# Shaping a minibinder against a PadR family regulator

A tyrosine projects from one helix of the target, a PadR family transcriptional regulator from Actinomycetes, and the first and second helices of a 76-residue minibinder gather around it.

Target sequence: MGKLLTEMLKGTLEGIVLAILSGRPAYGYEITAWLRDQGFSDIAEGTVYALLVRIERRGLVDVEKVPSEKGPPRKVYSLNAQGREYLEEFWRTWSFLAERLEQLREEGK

Starting binder: SRYELAFLFAQVLEFVEYEGINIEEAPVLFESLSEEELREVVDTLESLPESERKAYIERKKAEVRAAREAAEAASR

The two are predicted to dock like this:
Amino acid sequence: MGKLLTEMLKGTLEGIVLAILSGRPAYGYEITAWLRDQGFSDIAEGTVYALLVRIERRGLVDVEKVPSEKGPPRKVYSLNAQGREYLEEFWRTWSFLAERLEQLREEGK
Amino acid sequence: SRYELAFLFAQVLEFVEYEGINIEEAPVLFESLSEEELREVVDTLESLPESERKAYIERKKAEVRAAREAAEAASR
């Protein structure tokens, strides 16, 4: 079942990350920790950070740089207006898919 | 711990980006490193003169890329 979940997440993980950020700003490591705590335990760190790089490049989040003692500023991600608009489209698309899948499941009974 | 791994991984990527190195490959490339390996990278970067950090990161990327390619070849 871990393999199946991974395959199903390939198209939805970006929306999940944006949904997490819609609740509050977060450091990237907090997003990966939250995902693991919620049962997404097989998601690689690199997968989450590749998504963060992509959503920042696409202008879906704002980044605040917070000073750190010995290294570069730490990045805090927050969802911006474009990101909220994309997340609304994600939820509409998810609802469409979920309704169709439920209908198919009922037809197979 | 998964929190320490996530924290160290983020630090490495923040160093990569701060040095102006292309960030797109880095998350996938460095995901193969253990917590101990990531800690070593962070400790090294923190101890190096700032002028040497970019060269170190580029060497580390090449090292990790070569190790990944060797492991993939061995698993065929």

That residue is the target's Tyr49. The binder also reaches the target's helix bearing Tyr29, its loop from Lys70 to Pro73, and the strand carrying Arg74 and Lys75. All structures and binding outcomes here are computed, not measured.

Each variant makes one substitution in the template, meaning the best binder so far, and is compared with it. A substitution is carried forward only when its variant becomes the new template.

## Charged contacts around the site

Had the binder carried R2K, would it hold the target more firmly?

Result: No, it is predicted to hold about as firmly as before. Arg2, at the start of the binder's first helix, rests against target Arg36 and forms a salt bridge with target Asp37. Lysine keeps the packing but loses the bridge, which therefore seems dispensable.

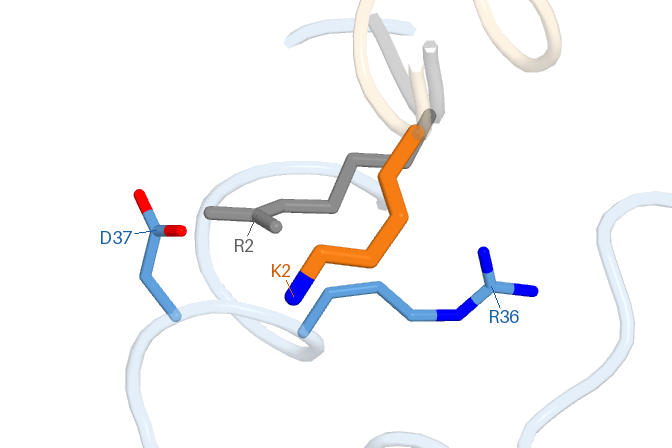
R2K beside target Arg36 and Asp37, with the old side chain gray, the new one orange and target residues blue. These views use one predicted model apiece and draw its polar contacts as dashes; the text counts only contacts that most of the models share.

Would you expect E14W to help this binder engage the target?

Result: No, it is expected to hinder engagement. Glu14, in the binder's first helix, forms a salt bridge with target Arg74 and a hydrogen bond to the backbone of target Lys75. Tryptophan cannot be placed reliably, but losing a negative charge beside this basic strand is a plausible cost.

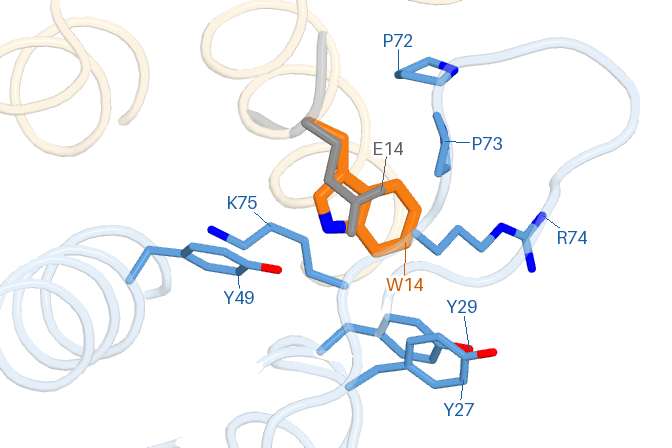
E14W with target Tyr29, Tyr49, Arg74 and Lys75.

What is the verdict on E46M?

Result: Neutral, by prediction. Glu46, in the binder's third helix, lies against target Lys70. Methionine keeps that contact and also reaches target Gly71, suggesting that this position does not depend on a charge.

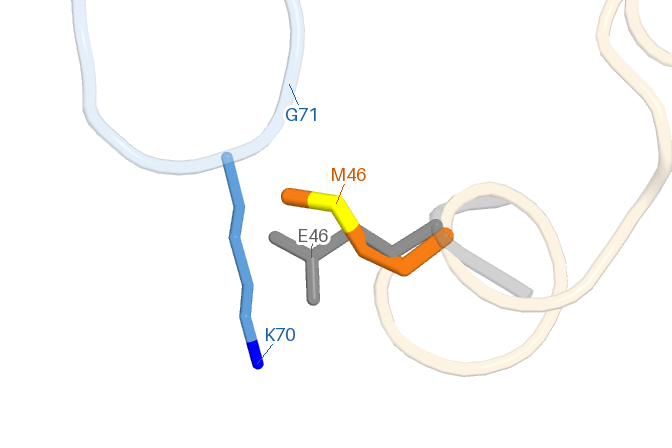
E46M next to target Lys70 and Gly71.

If E14F were made, would you call the result a stronger or weaker binder?

Result: Much weaker, as modelled. Phenylalanine can reproduce neither binder Glu14's salt bridge to target Arg74 nor its hydrogen bond to the target backbone. That may account for the loss, although the ring's position is uncertain.

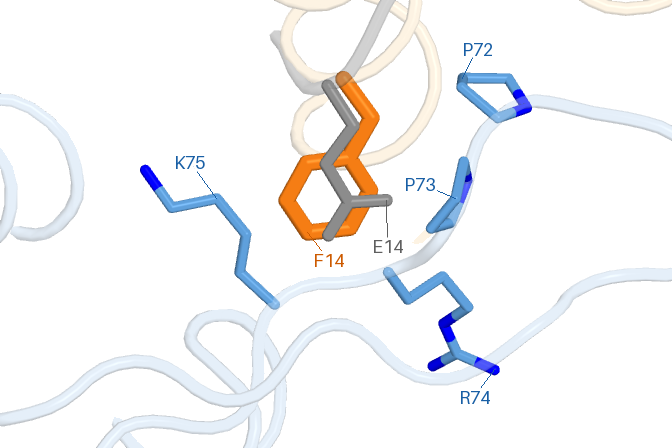
E14F alongside target Pro72, Pro73, Arg74 and Lys75.

Would the binder grip the target more firmly with R53D?

Result: No, the predicted grip is far less firm. Arg53, in the binder's fourth helix, only grazes target Lys70, and the aspartate variant has no dependable placement. So slight a contact does not explain so large a drop; the charge reversal might disturb the binder's own structure.

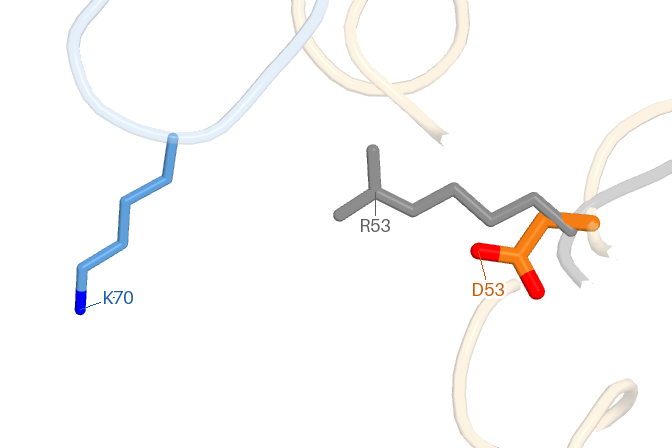
R53D near target Lys70, with the variant laid onto the template's pose.

## The first helix and its neighbours on the target

Should F7E help the binder engage the target?

Result: No, modelled engagement seems unaffected. Binder Phe7 lies against target Tyr29 and Arg74. Glutamate gives up that packing for a salt bridge to Arg74, and the gain may roughly offset the loss.

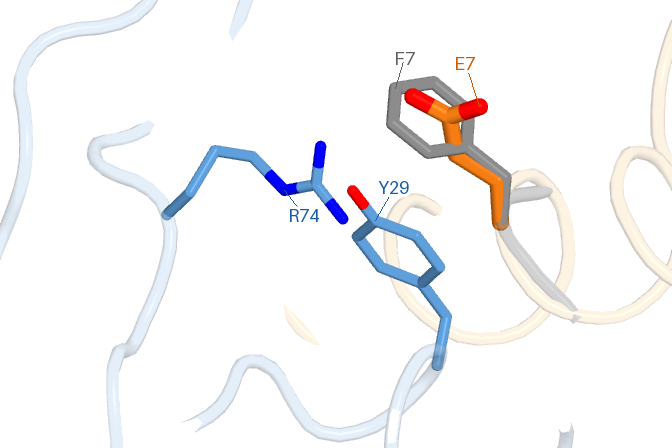
F7E with target Tyr29 and Arg74.

How would you judge A10M?

Result: Neutral in the prediction. Binder Ala10 touches only target Tyr49, whereas methionine extends to target Gly28 and Tyr29 as well. There is evidently room for a larger side chain, though the cost of ordering a flexible one may cancel the benefit of its added contacts.

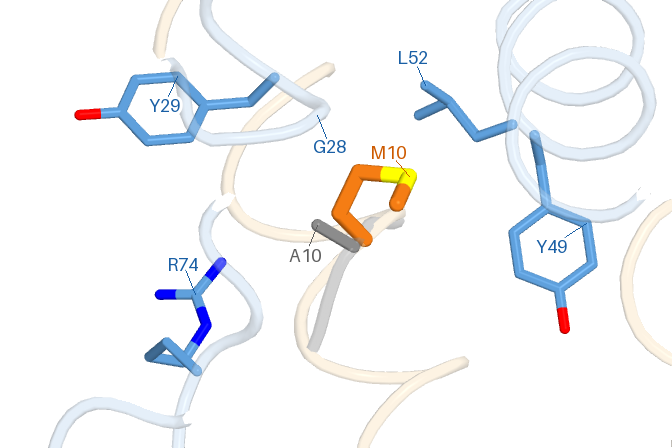
A10M among target Gly28, Tyr29, Tyr49 and Leu52.

With F15I, is the binder stronger or weaker?

Result: Weaker, by prediction. The ring of binder Phe15 rests on Gly71 and Pro72 in the target's loop. Isoleucine's placement is unresolved, but a branched aliphatic group probably matches glycine backbone and a proline ring less well than a flat aromatic face does.

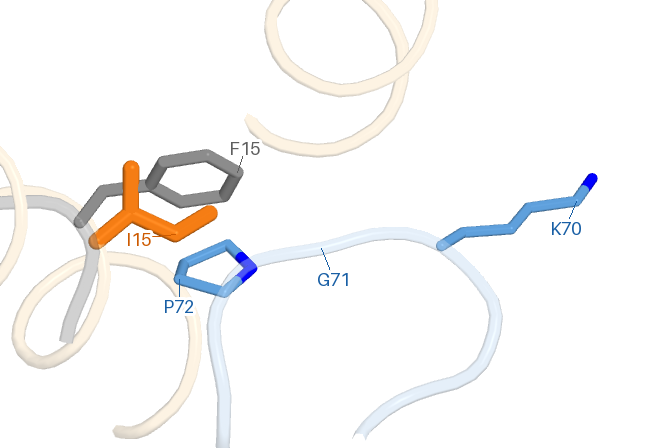
F15I by target Lys70, Gly71 and Pro72.

Had E14Y been made, would the binder hold on more firmly?

Result: No, the computed hold is less firm. Tyrosine can form hydrogen bonds, but it lacks the charge that pairs binder Glu14 with target Arg74, and its own contacts are uncertain. All the aromatic replacements fare worse here, which could reflect lost charge, excess bulk or both.

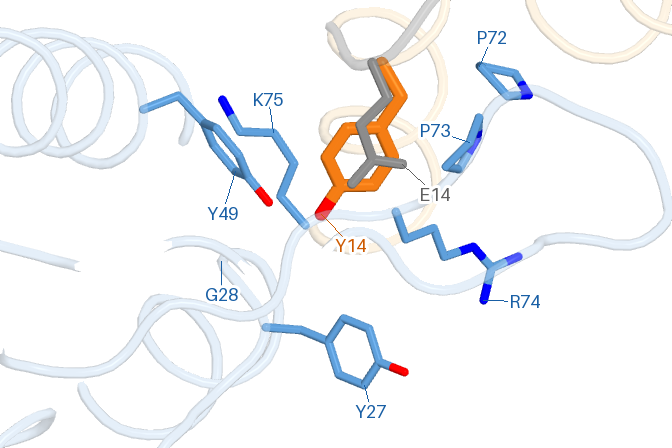
E14Y with target Tyr27, Tyr49, Arg74 and Lys75.

Do you expect F9W to improve engagement?

Result: No, predicted engagement is about the same. Binder Phe9 contacts target Glu45, Gly46 and Tyr49, and tryptophan retains only Glu45. Elsewhere, binder Arg53 gains a hydrogen bond to the target backbone while binder Glu14 loses its own. The exact fit of this ring appears not to be critical.

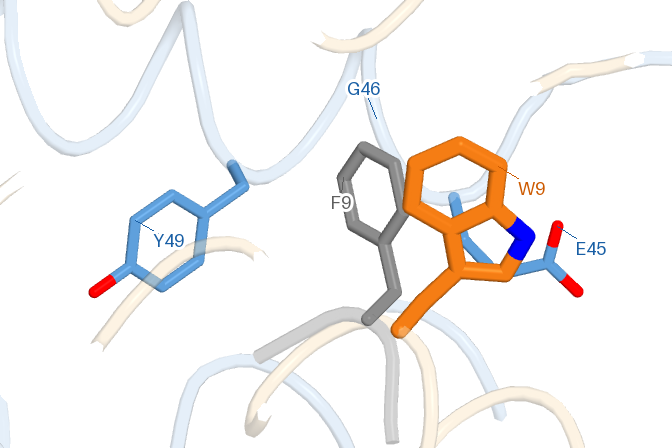
F9W beside target Glu45, Gly46 and Tyr49.

What is your verdict on A10F?

Result: Beneficial, by prediction, and this variant becomes the template. Where binder Ala10 reaches only target Tyr49, phenylalanine also meets target Gly28, Tyr29, Val48 and Leu52. The rigid ring seems to fill a largely hydrophobic pocket between target helices, reaching the valine and leucine that methionine misses. Binder Glu17 gains a hydrogen bond to target Tyr49, but it does so with methionine too, so the ring's fit is the likelier cause.

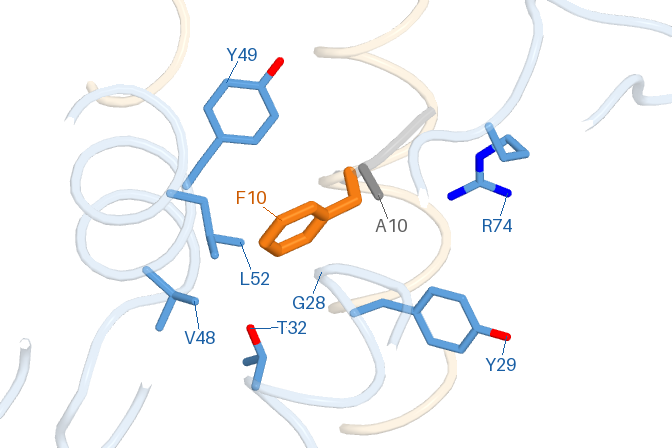
A10F among target Gly28, Tyr29, Val48, Tyr49 and Leu52.

If F15L were made, would the binder be stronger or weaker?

Result: Far weaker, as computed. Leucine replaces the binder ring that covers target Gly71 and Pro72, and no trustworthy arrangement emerges for it. Together with isoleucine, it suggests that hydrophobicity alone is not enough against this loop.

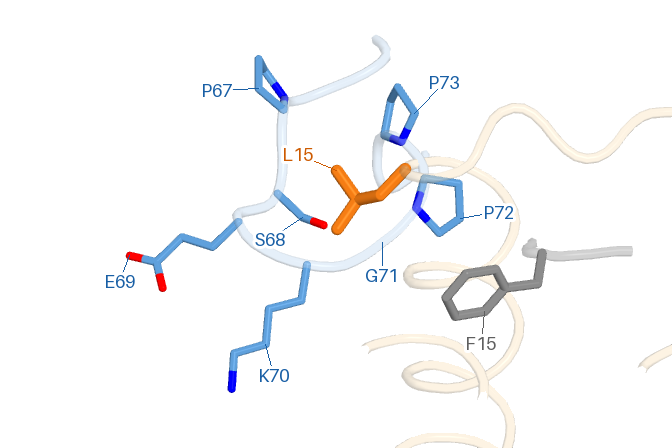
F15L laid onto the template's pose, with target residues Pro67 through Pro73.

Would F10I give the binder a firmer hold?

Result: No, the predicted hold is far looser. Isoleucine still touches target Tyr29 and Tyr49 but loses binder Phe10's reach to target Gly28, Val48 and Leu52. Binder Tyr3, Leu5 and Ala6 also lose packing contacts. Since even alanine is accommodated here, branching close to the backbone may be unsettling the helix as well as leaving the pocket underfilled.

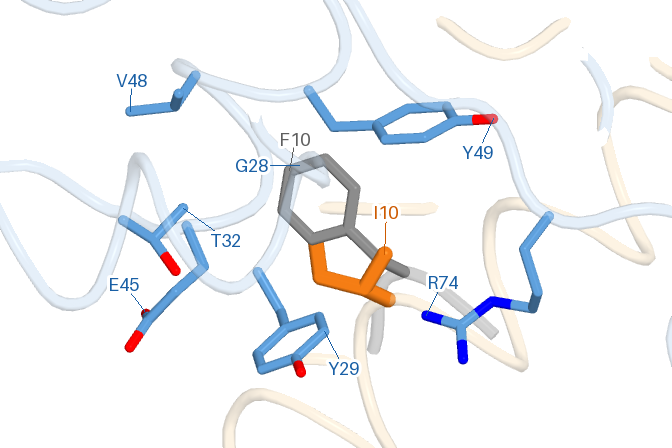
F10I with target Gly28, Tyr29, Val48 and Tyr49.

Would you expect F7K to help the binder engage?

Result: Yes, it is predicted to help, and Lys7 joins Phe10 in the template. Lysine keeps binder Phe7's contact with target Tyr29 and drops the one with target Arg74. Elsewhere, binder Arg2 trades a salt bridge with target Glu45 for a hydrogen bond to the backbone of target Ser41, and binder Pro27 settles against target Tyr49. These shifts do not clearly explain the gain.

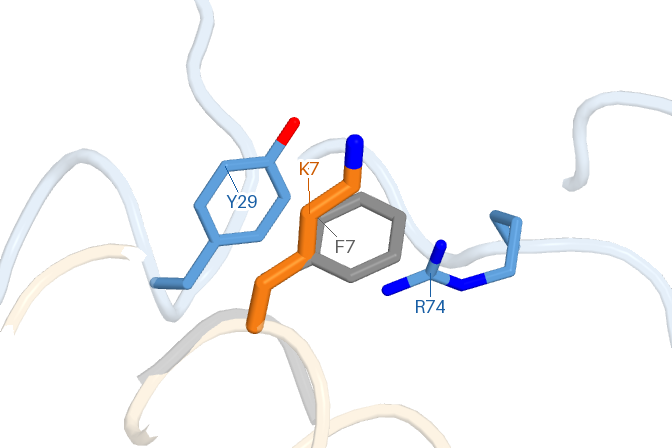
F7K next to target Tyr29 and Arg74.

What verdict would you give F15Y?

Result: Neutral as modelled, so the template keeps Phe15. Tyrosine covers target Gly71 and Pro72 just as phenylalanine does. This fits the idea that the loop favors an aromatic face, with the hydroxyl bringing no evident advantage on this template.

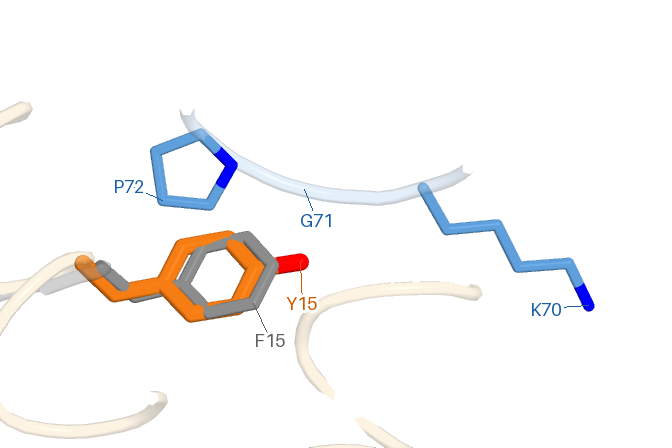
F15Y beside target Lys70, Gly71 and Pro72.

Does L13G make a stronger or weaker binder?

Result: Neither; predicted binding is comparable. Binder Leu13 leans on target Tyr49, which glycine scarcely reaches. Meanwhile, binder Phe9 gains contact with that tyrosine, binder Ile23 meets target Val53, and binder Glu14 hydrogen-bonds to the backbone of target Lys75. These adjustments may make up for the missing side chain.

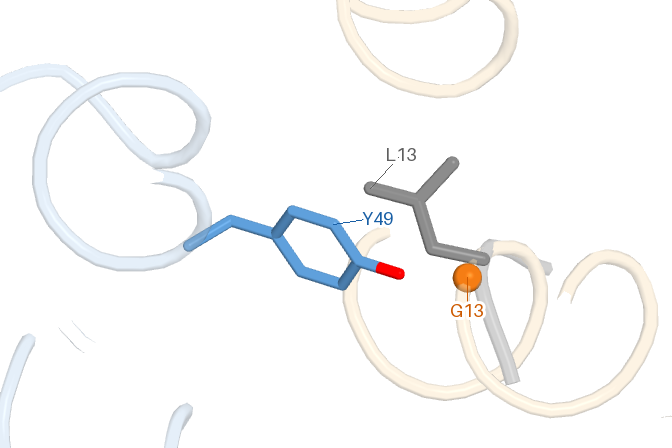
L13G with target Tyr49.

## The flanks of the central tyrosine

Had the binder carried E31D, would it hold the target more firmly?

Result: Yes, more firmly in the prediction, and Asp31 enters the template. At this position in the binder's second helix, either acid hydrogen-bonds to the backbone of target Gly46 while sitting near the like charge of target Glu45. The shorter aspartate may make that bond with less flexibility to lose, but the unchanged partners leave the reason open. The backbone of binder Leu13 also gains a hydrogen bond to target Tyr49.

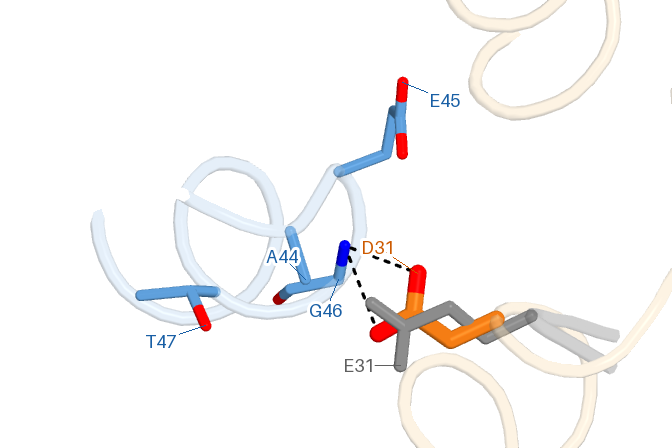
E31D by target Ala44, Glu45, Gly46 and Thr47.

Is K7Y likely to help the binder engage the target?

Result: No, computed engagement seems unaffected, and the template keeps Lys7. Tyrosine preserves the contact with target Tyr29 and adds packing and a hydrogen bond with target Arg74. As with glutamate here, a polar link to that arginine brings no net predicted gain.

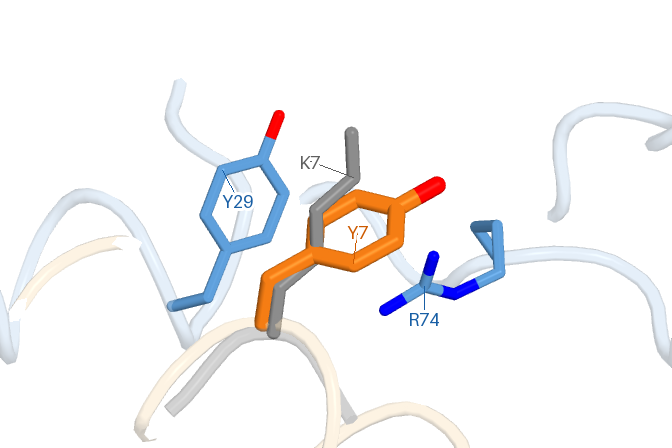
K7Y alongside target Tyr29 and Arg74.

What is the verdict on F15Y in the template carrying Asp31?

Result: Beneficial, by prediction, and Tyr15 is carried forward. The ring again lies on target Gly71 and Pro72, as binder Phe15 does. The differences arise elsewhere: binder Phe9, Glu17 and Pro27 gain packing against target Tyr49, while binder Arg53 loses its hydrogen bond to the backbone of target Lys70. The same substitution is neutral alongside binder Glu31, so its value seems to depend on context, perhaps through how the whole binder sits.

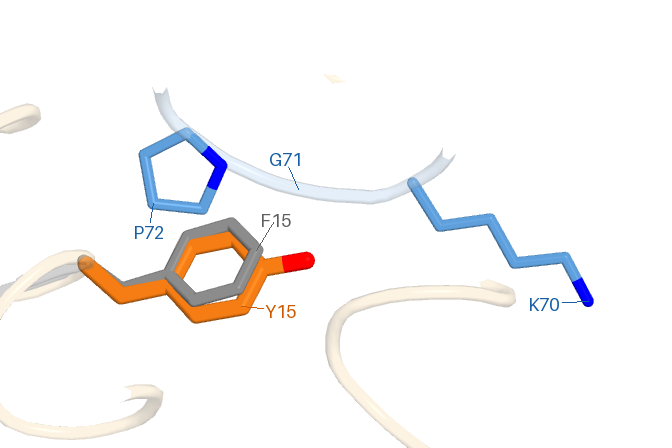
F15Y with target Lys70, Gly71 and Pro72.

## The interface as a whole

The best design overall combines F7K, A10F, F15Y and E31D. It is predicted to bind far better than the starting binder, and its interface is modelled with confidence.

Final binder: SRYELAKLFFQVLEYVEYEGINIEEAPVLFDSLSEEELREVVDTLESLPESERKAYIERKKAEVRAAREAAEAASR

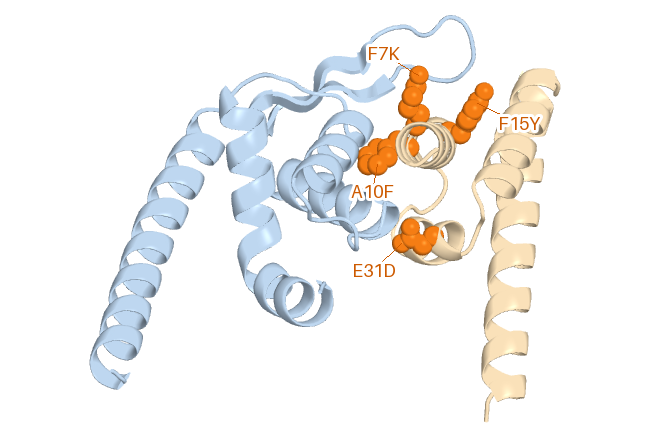
The final complex, with the target pale blue, the binder pale orange and side chains that differ from the start as orange spheres.

The predictions favor a binder helix that combines aromatic packing with a well-placed acid. At binder position 10, they favor phenylalanine in the pocket formed by target Gly28, Tyr29, Val48, Tyr49 and Leu52. At position 14, they favor glutamate paired with target Arg74. Position 15 calls for an aromatic ring against target Gly71 and Pro72, with tyrosine matching or bettering phenylalanine depending on the template.

In support, aspartate is preferred to glutamate at binder position 31, beside the backbone of target Gly46. At position 7, lysine is preferred to phenylalanine against target Tyr29, and tyrosine does about as well as lysine. Binder positions 2, 9, 13 and 46 each tolerate the one substitution tried.

The predictions argue against isoleucine at binder position 10, aromatic residues at 14, branched aliphatic residues at 15, and aspartate in place of Arg53, however modest that arginine's contact with the target appears.